Mutating a minibinder against the lipoprotein LppI

The starting design is a helical minibinder of 63 residues that lays its first helix against LppI, a lipoprotein from Mycobacteriaceae. Every structure and binding outcome described here is computed, and none has been measured.

Target sequence: MRGIRWIAVAAFSLAACSPTSKTAQPPPGFPDVRDFTAVSPDDPKSTLPSFRTPQQISCVVDFGDRSSIVCSGDLRGLPQSVGGTGCPSVRKADASAGDAPYVFERSGPDCASSRAMPLSAGQKVVGKNGTCVVGDDQLVACIDADNRHGFVLQPSGSWAF

Starting binder sequence: QRRFGEEFDDDIEVALEAMGFSDKEIEALKRGDADDELEERFERFLDENGDFGEEFRRRRRRQ

Co-folded model of the target and the binder:
């Protein structure tokens, strides 16, 4: 009698709303990449899905062993814990490990001028292992294809996971 | 010994830009004028980029 009410509480099957068990859901606050329009690189000989923004952020989507994303440039809103001087960047903590979080760092004297194609608000670049979107208000957000790791770049507060 | 810089292609240079190497640093690498600290950063970049780094090192040995 009393155990029946306990068993009925096991209706937590509603918590398993994910239709596929292998792809995580993006974290709260990450933009819905389906709302963005995919564009292709201008250079058909380039093998790297890449772009730059008007705010002087440049990104490569299939970086490393084609398993990570990297961005550098005028990355604003970085956590105060990001020390040092030089060009801000965001990349995987271990570029050879696909299941590593992204981290911010600074290196070198300053940032390069990017030759990558320009990307405008409302557009995205889709690689094999991740996607980057460019939104309004200087938003750049990138995420791995499995949704486990990524970053959001914005003046109001940038964060990585 | 061939001239420095011929092993660089657009994909490598775009990757260096995205990794936060400056224009001066990229040109120093292409000219063979990089100091030890910059060369160490570049070697780490090549190590982190497996096939990319191996192809670059292969090109450099032929030149």
């Amino acid at each position: 009698m009393r155990g029946i009410r306990w068993i009925a509480v096991a209706a937590f099957s509603l918590a398993a709303c994910s239709p596929t068990s292998k792809t995580a859901q993006p974290p709260p606050g990450f933009p819905d990449v389906r709302d963005f329009t995919a564009v292709s690189p201008d250079d058909p000989k380039s093998t790297l899905p890449s772009f730059r923004t008007p705010q002087q952020i440049s990104c490569v989507v299939d970086f490393g062993d084609r398993s990570s994303i990297v961005c550098s440039g005028d990355l604003r809103g970085l956590p105060q814990s990001v020390g040092g001087t030089g060009c801000p960047s965001v990349r995987k903590a271990d570029a050879s490990a696909g299941d590593a979080p992204y981290v911010f760092e600074r290196s070198g004297p300053d940032c390069a001028s990017s030759r990558a194609m320009p990307l405008s608000a409302g557009q995205k670049v889709v690689g094999k292992n991740g996607t980057c979107v460019v939104g309004d208000d200087q938003l750049v957000a990138c995420i791995d294809a499995d949704n486990r790791h990524g970053f959001v770049l914005q003046p109001s507060g940038s964060w990585a996971f | 010994q061939r001239r420095f810089g011929e092993e660089f292609d657009d994909d490598i240079e775009v990757a260096l830009e995205a990794m936060g190497f400056s224009d001066k640093e990229i040109e120093a690498l292409k000219r063979g004028d990089a100091d030890d600290e910059l060369e160490e950063r570049f070697e780490r970049f090549l190590d982190e980029n497996g096939d990319f780094g191996e192809e670059f090192r292969r090109r450099r040995r032929r030149q």

Along the binder's first helix, Asp10, Glu13 and Glu17 form salt bridges with target Arg115, while Asp11 hydrogen-bonds to target Ser46 and Thr47. The following loop and second helix meet the target loop running from Pro109 to Ser113. Binder Ala15, Met19, Phe45 and Asn49 gather around target Phe63.

Mutant 1 combines Ala18→Gly and Glu48→Met. Ala18, in the first helix, rests against target Cys59 and Val60, while Glu48, in the third, forms a salt bridge with target Arg91. After these mutations, predicted affinity is lower. Gly18 loses that packing and one of two hydrogen bonds to target Ser72. Met48 gives up the salt bridge, although its backbone now bonds to target Arg66. Either mutation could be responsible, and the starting design remains the running best.

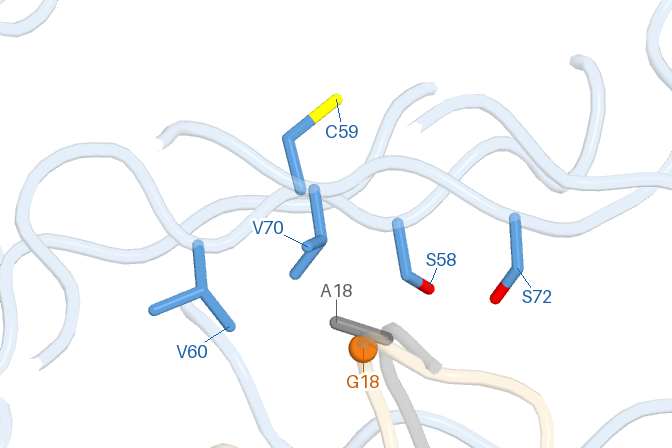
Ala18→Gly near target Cys59, Val60 and Ser72, with the old side chain in gray, the new residue in orange and the target's residues in blue. These views use one predicted model apiece and draw its polar contacts as dashes; only those that persist from model to model count as bonds in the text.

Mutant 2 carries Ser22→Tyr and Asp23→Phe. Ser22, in the loop, touches target Pro109 and Asp110, and Asp23, which begins the second helix, hydrogen-bonds to target Ser113. The computed binding outcome, compared with the running best, is a large loss. The binder can no longer be placed reliably, so its new contacts are unknown. Two aromatic rings may be too bulky where small polar residues sat.

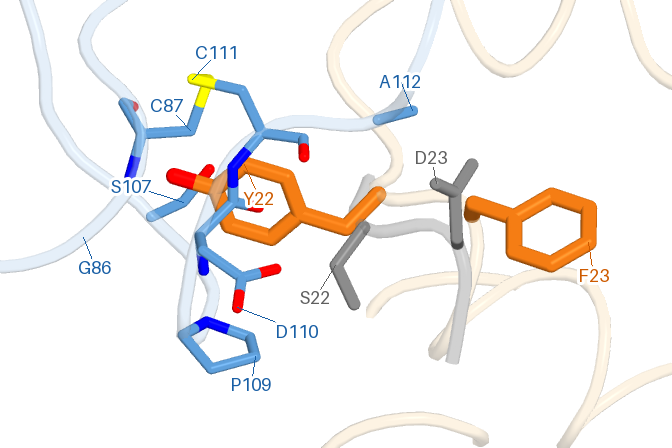
Ser22→Tyr and Asp23→Phe, laid onto the earlier design's pose, near target Pro109, Asp110 and Ala112.

Mutant 3 pairs Glu17→Leu with Gly50→Ala. Glu17 engages both the side chain and the backbone of target Arg115, and Gly50, in the loop after the third helix, makes a backbone hydrogen bond to target Asp65. The prediction for this pair is much worse binding. No dependable pose emerges. Leucine cannot reproduce glutamate's polar bonds, which is a plausible cause, although the alanine may contribute.

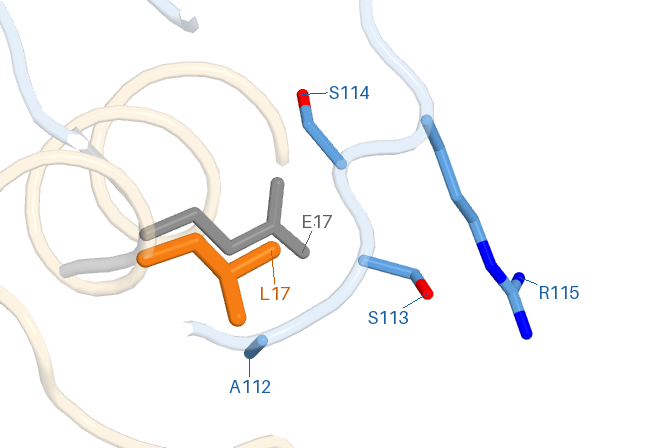
Glu17→Leu beside target Ala112, Ser114 and Arg115.

Mutant 4 makes the single mutation Glu48→Lys, at the residue that pairs with target Arg91 and touches Ala95. Carrying it, the binder is predicted to bind less well than the running best. Lys48 puts a positive charge near Arg91, and binder Gly50 loses its bond to target Asp65. Turning attraction into repulsion probably explains the decline.

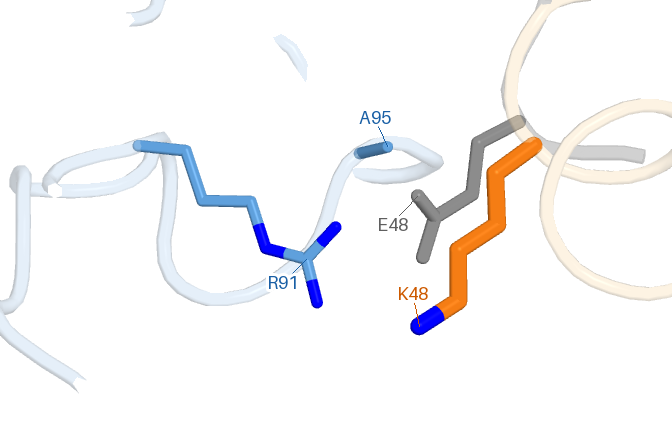
Glu48→Lys beside target Arg91 and Ala95.

Mutant 5 introduces Ala15→His and Glu25→Lys. Ala15 lies against target Phe63, and Glu25, in the second helix, against target Pro109. Modelled binding deteriorates sharply versus the running best. The complex is too uncertain to read contacts from. Histidine may not fit where a methyl group met the ring, but the charge reversal at position 25 could also matter.

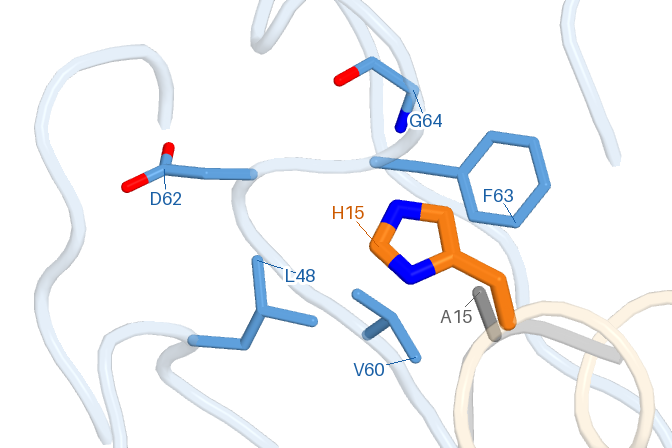
Ala15→His near target Leu48, Val60 and Phe63.

Mutant 6 has only Glu25→Tyr, again at the contact with target Pro109. After this mutation, expected affinity is lower. The tyrosine still touches Pro109, but binder Ser22 no longer does. Farther away, binder Asn49 loses a hydrogen bond to target Gly64 as binder Asp51 meets target Asp65. The larger ring may shift how the whole binder sits.

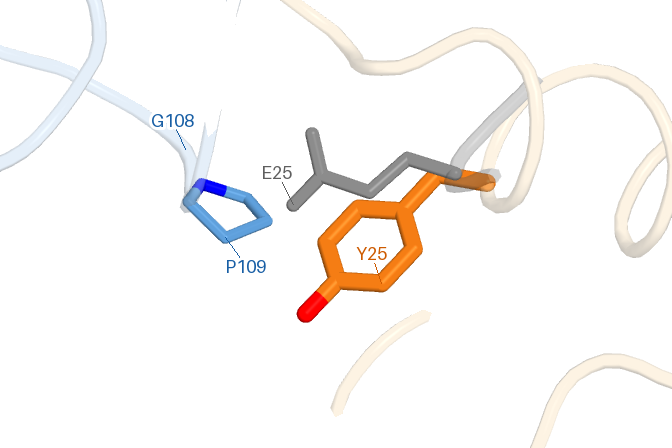
Glu25→Tyr beside target Gly108 and Pro109.

Mutant 7 combines Glu13→Arg and Asp23→Asn, changing a salt-bridge partner of target Arg115 and a hydrogen-bond partner of target Ser113. Against the running best, the predicted outcome is a large loss. The binder finds no trustworthy position on the target. Arg13 might repel Arg115, and both mutations make the binder less negative, so their effects cannot be separated.

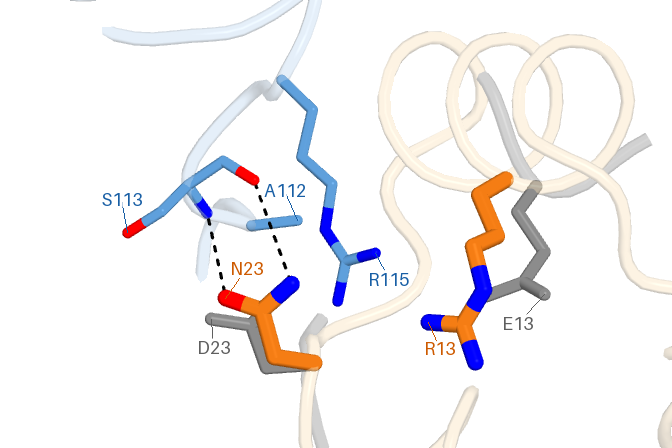
Glu13→Arg and Asp23→Asn with target Ala112, Ser113 and Arg115.

Mutant 8 makes Met19→Ala at the end of the first helix, where methionine touches target Phe63, Val70 and Arg91. The prediction here is much better binding. Ala19 keeps only the Phe63 contact, and binder Phe52 leaves target Leu48. The contacts alone do not explain the gain; perhaps methionine was crowded, whereas alanine fits easily and favors a helix. This mutant becomes the running best.

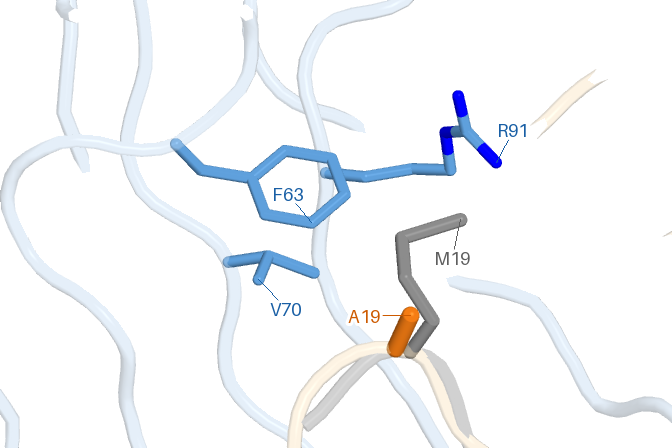
Met19→Ala near target Phe63, Val70 and Arg91.

Mutant 9 adds Glu17→Gln and Glu25→Asp to that design, at residues touching target Arg115 and Pro109 respectively. Carrying both, the binder is severely impaired in predicted binding. Gln17 bonds to the backbone of target Ser113 but loses its links to Arg115 and Ser72, and Asp25 makes no lasting contact. Together with mutant 3, this suggests that the charge at position 17 matters, though neither mutant isolates it.

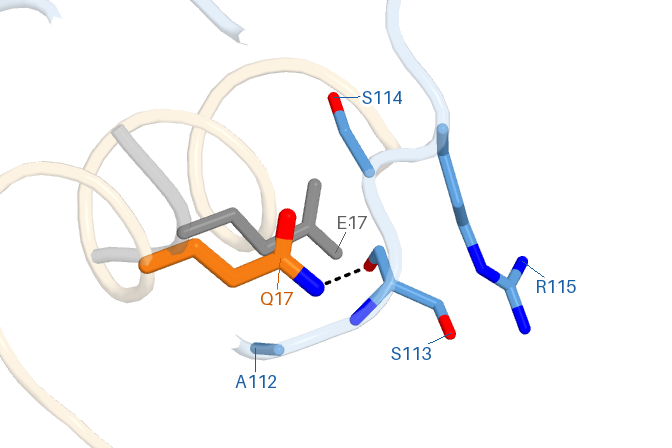
Glu17→Gln beside target Ser113, Ser114 and Arg115.

Mutant 10 pairs Phe45→Met with Gly50→Pro. Phe45, in the third helix, leans on target Phe63, and the Gly50 backbone bonds to target Asp65. Computed binding holds roughly steady versus the running best. Met45 still reaches Phe63, Pro50 trades the hydrogen bond for packing against Asp65, and the backbone of binder Glu48 now bonds there instead. These replacements seem to offer comparable contacts, but neither is carried forward.

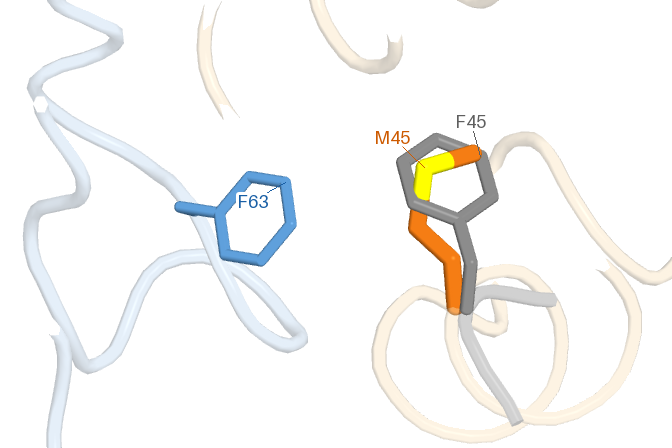
Phe45→Met beside target Phe63.

Mutant 11 joins Glu40→Arg to Gly50→Pro. Glu40, in the third helix, has no stable contact with the target, unlike Gly50 with its bond to Asp65. After these mutations, predicted affinity is lower. Neither new residue touches the target consistently. Since proline was tolerated in mutant 10, the charge reversal may be acting indirectly, but the contacts leave the cause open.

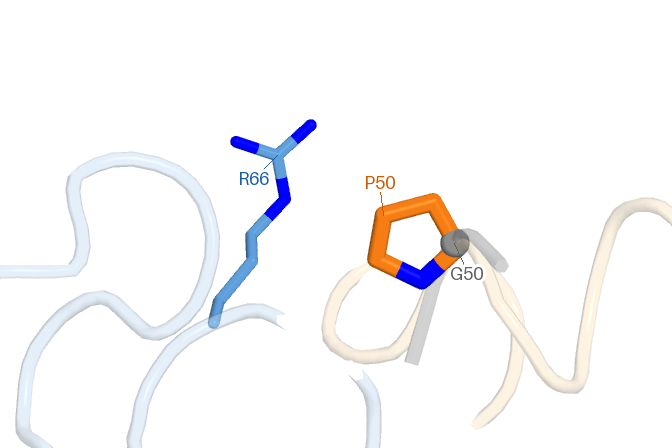
Gly50→Pro near target Arg66, with the old binder laid onto the new pose.

Mutant 12 carries Asp23→Asn and Phe45→Met, at the contacts with target Ser113 and Phe63 respectively. Relative to the running best, the modelled outcome is a large loss. Both new residues keep the old contacts, and only binder Ala19 slips off Phe63, which hardly explains the result. Met45 was tolerated earlier, so suspicion falls on the missing negative charge at position 23.

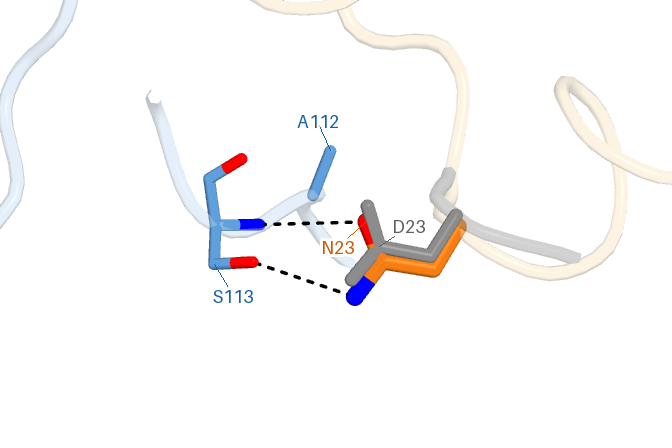
Asp23→Asn beside target Ala112 and Ser113.

Mutant 13 introduces Ala18→Val and Gly20→Asn. Ala18 sits against target Cys59 and Val60 and bonds to Ser72, which the loop residue Gly20 only grazes. The prediction is much worse binding. Val18 additionally reaches target Ser58 and Val70, and Asn20 bonds to Ser72, yet binder positions 17 and 18 each lose a backbone hydrogen bond to that serine. The added bulk probably pries the helix end away, so new contacts need not mean a better fit.

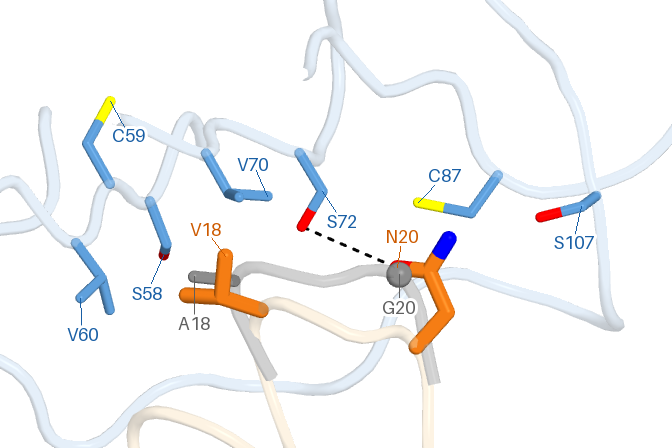
Ala18→Val and Gly20→Asn among target Val60, Val70, Ser72 and Cys87.

Mutant 14 makes Phe45→Ser alone, replacing the ring that meets target Phe63. With serine there, the binder is expected to bind more weakly than the running best. Ser45 makes no steady contact, and binder Ala19 also leaves Phe63, although binder Phe52 comes to touch it. A small polar side chain apparently cannot cover this surface as phenylalanine or methionine can.

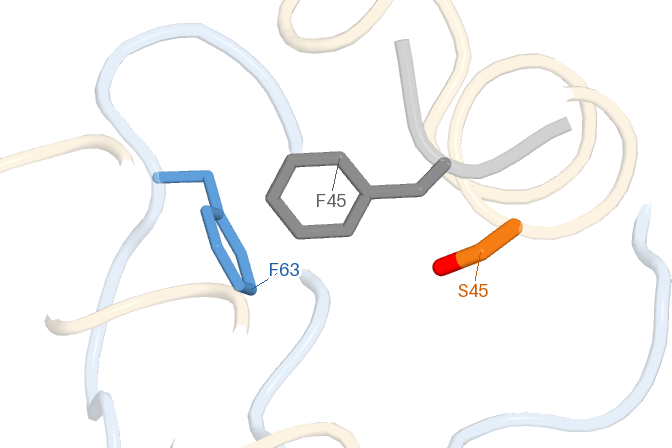
Phe45→Ser beside target Phe63.

Mutant 15 combines Asp23→Glu and Asn49→His. Asp23 bonds to target Ser113, while Asn49, ending the third helix, touches target Phe63 and bonds to the Gly64 backbone. Predicted binding improves over the running best. His49 stays on Phe63 and bonds to target Ser68 instead, and binder Arg41 gains a bond to target Ser107. Glu23 merely brushes target Asp110 and Ala112, hinting that charge matters more here than the Ser113 bonds. Neither mutation can take sole credit, and both enter the running best.

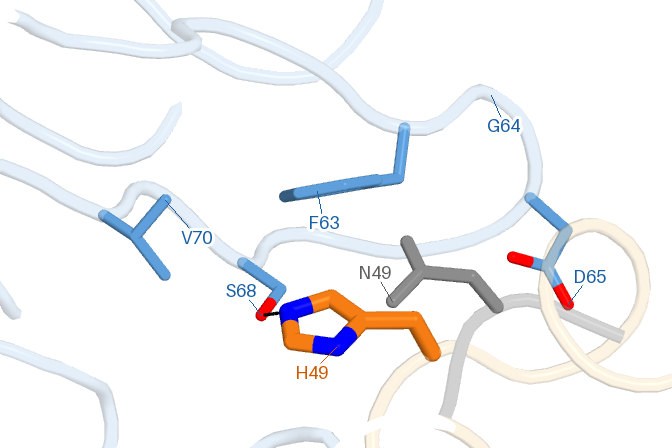
Asn49→His near target Phe63, Gly64 and Ser68.

Mutant 16 makes Glu13→Ile, at one of the salt bridges to target Arg115. After this mutation, computed affinity is about the same. Ile13 still lies against the arginine without pairing with its charge. This bridge appears dispensable, perhaps because binder Asp10 and Glu17 remain. The running best keeps Glu13.

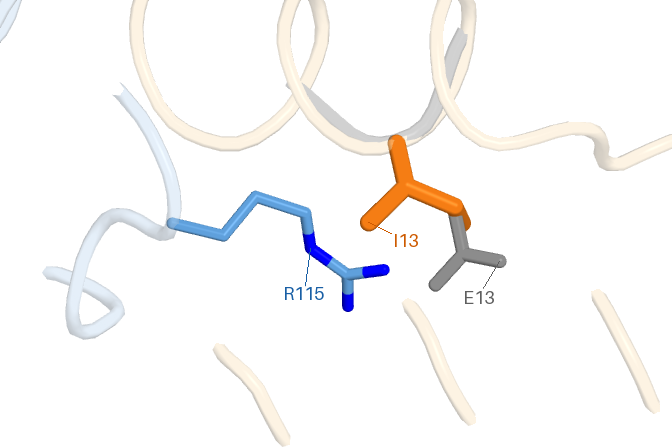
Glu13→Ile beside target Arg115.

Mutant 17 pairs Val14→Asn with Phe52→Leu. Val14, in the first helix, touches target Arg115, and Phe52, in the fourth, touches target Leu48 and Phe63. The predicted outcome against the running best is a large loss. Asn14 bonds to target Ser50, Leu52 scarcely reaches Leu48, and binder Gly20 and His49 lose hydrogen bonds. Reduced nonpolar packing at either site could be the cause.

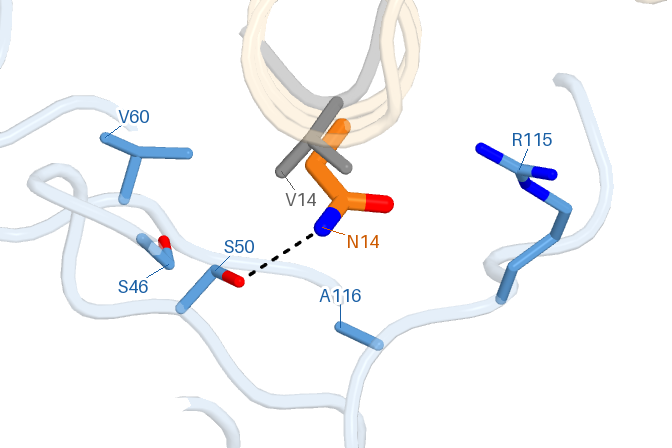
Val14→Asn near target Ser50, Val60 and Arg115.

The best design overall is mutant 15, which carries Met19→Ala, Asp23→Glu and Asn49→His. It is predicted to bind far better than the starting design, and its interface is modelled with confidence.

Final binder sequence: QRRFGEEFDDDIEVALEAAGFSEKEIEALKRGDADDELEERFERFLDEHGDFGEEFRRRRRRQ

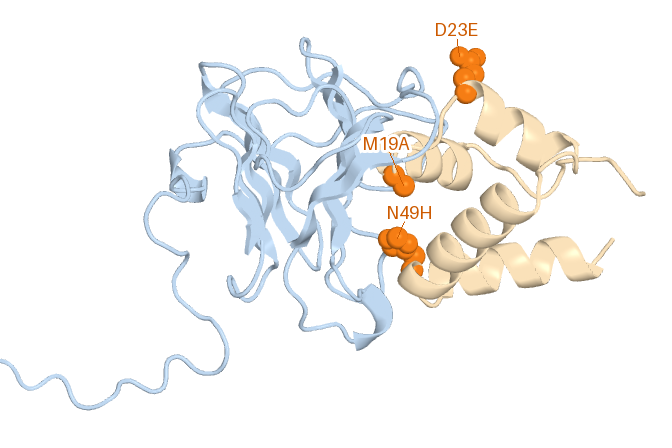
The final complex, with the target in pale blue, the binder in pale orange and the side chains that differ from the start as orange spheres.

Against LppI, the predictions favor an acidic first helix facing target Arg115. Glu17 appears central, with Asp10, Asp11 and a nonpolar Val14 supplying further contacts, while position 13 accepts isoleucine. They also favor small residues toward the end of that helix. The evidence is clearest for Ala19; the case for Ala15, Ala18 and Gly20 rests on paired mutations.

Around target Phe63, the favored binder has large nonpolar side chains at positions 45 and 52, with His49 reaching target Ser68. It keeps Glu48 opposite target Arg91, Ser22 and Glu25 beside target Pro109, and an acidic residue at position 23. The predictions argue against lysine at 48, serine at 45 and tyrosine at 25. More tentatively, they warn against removing the charge at 17 or 23, or adding bulk where the binder's backbone approaches target Ser72.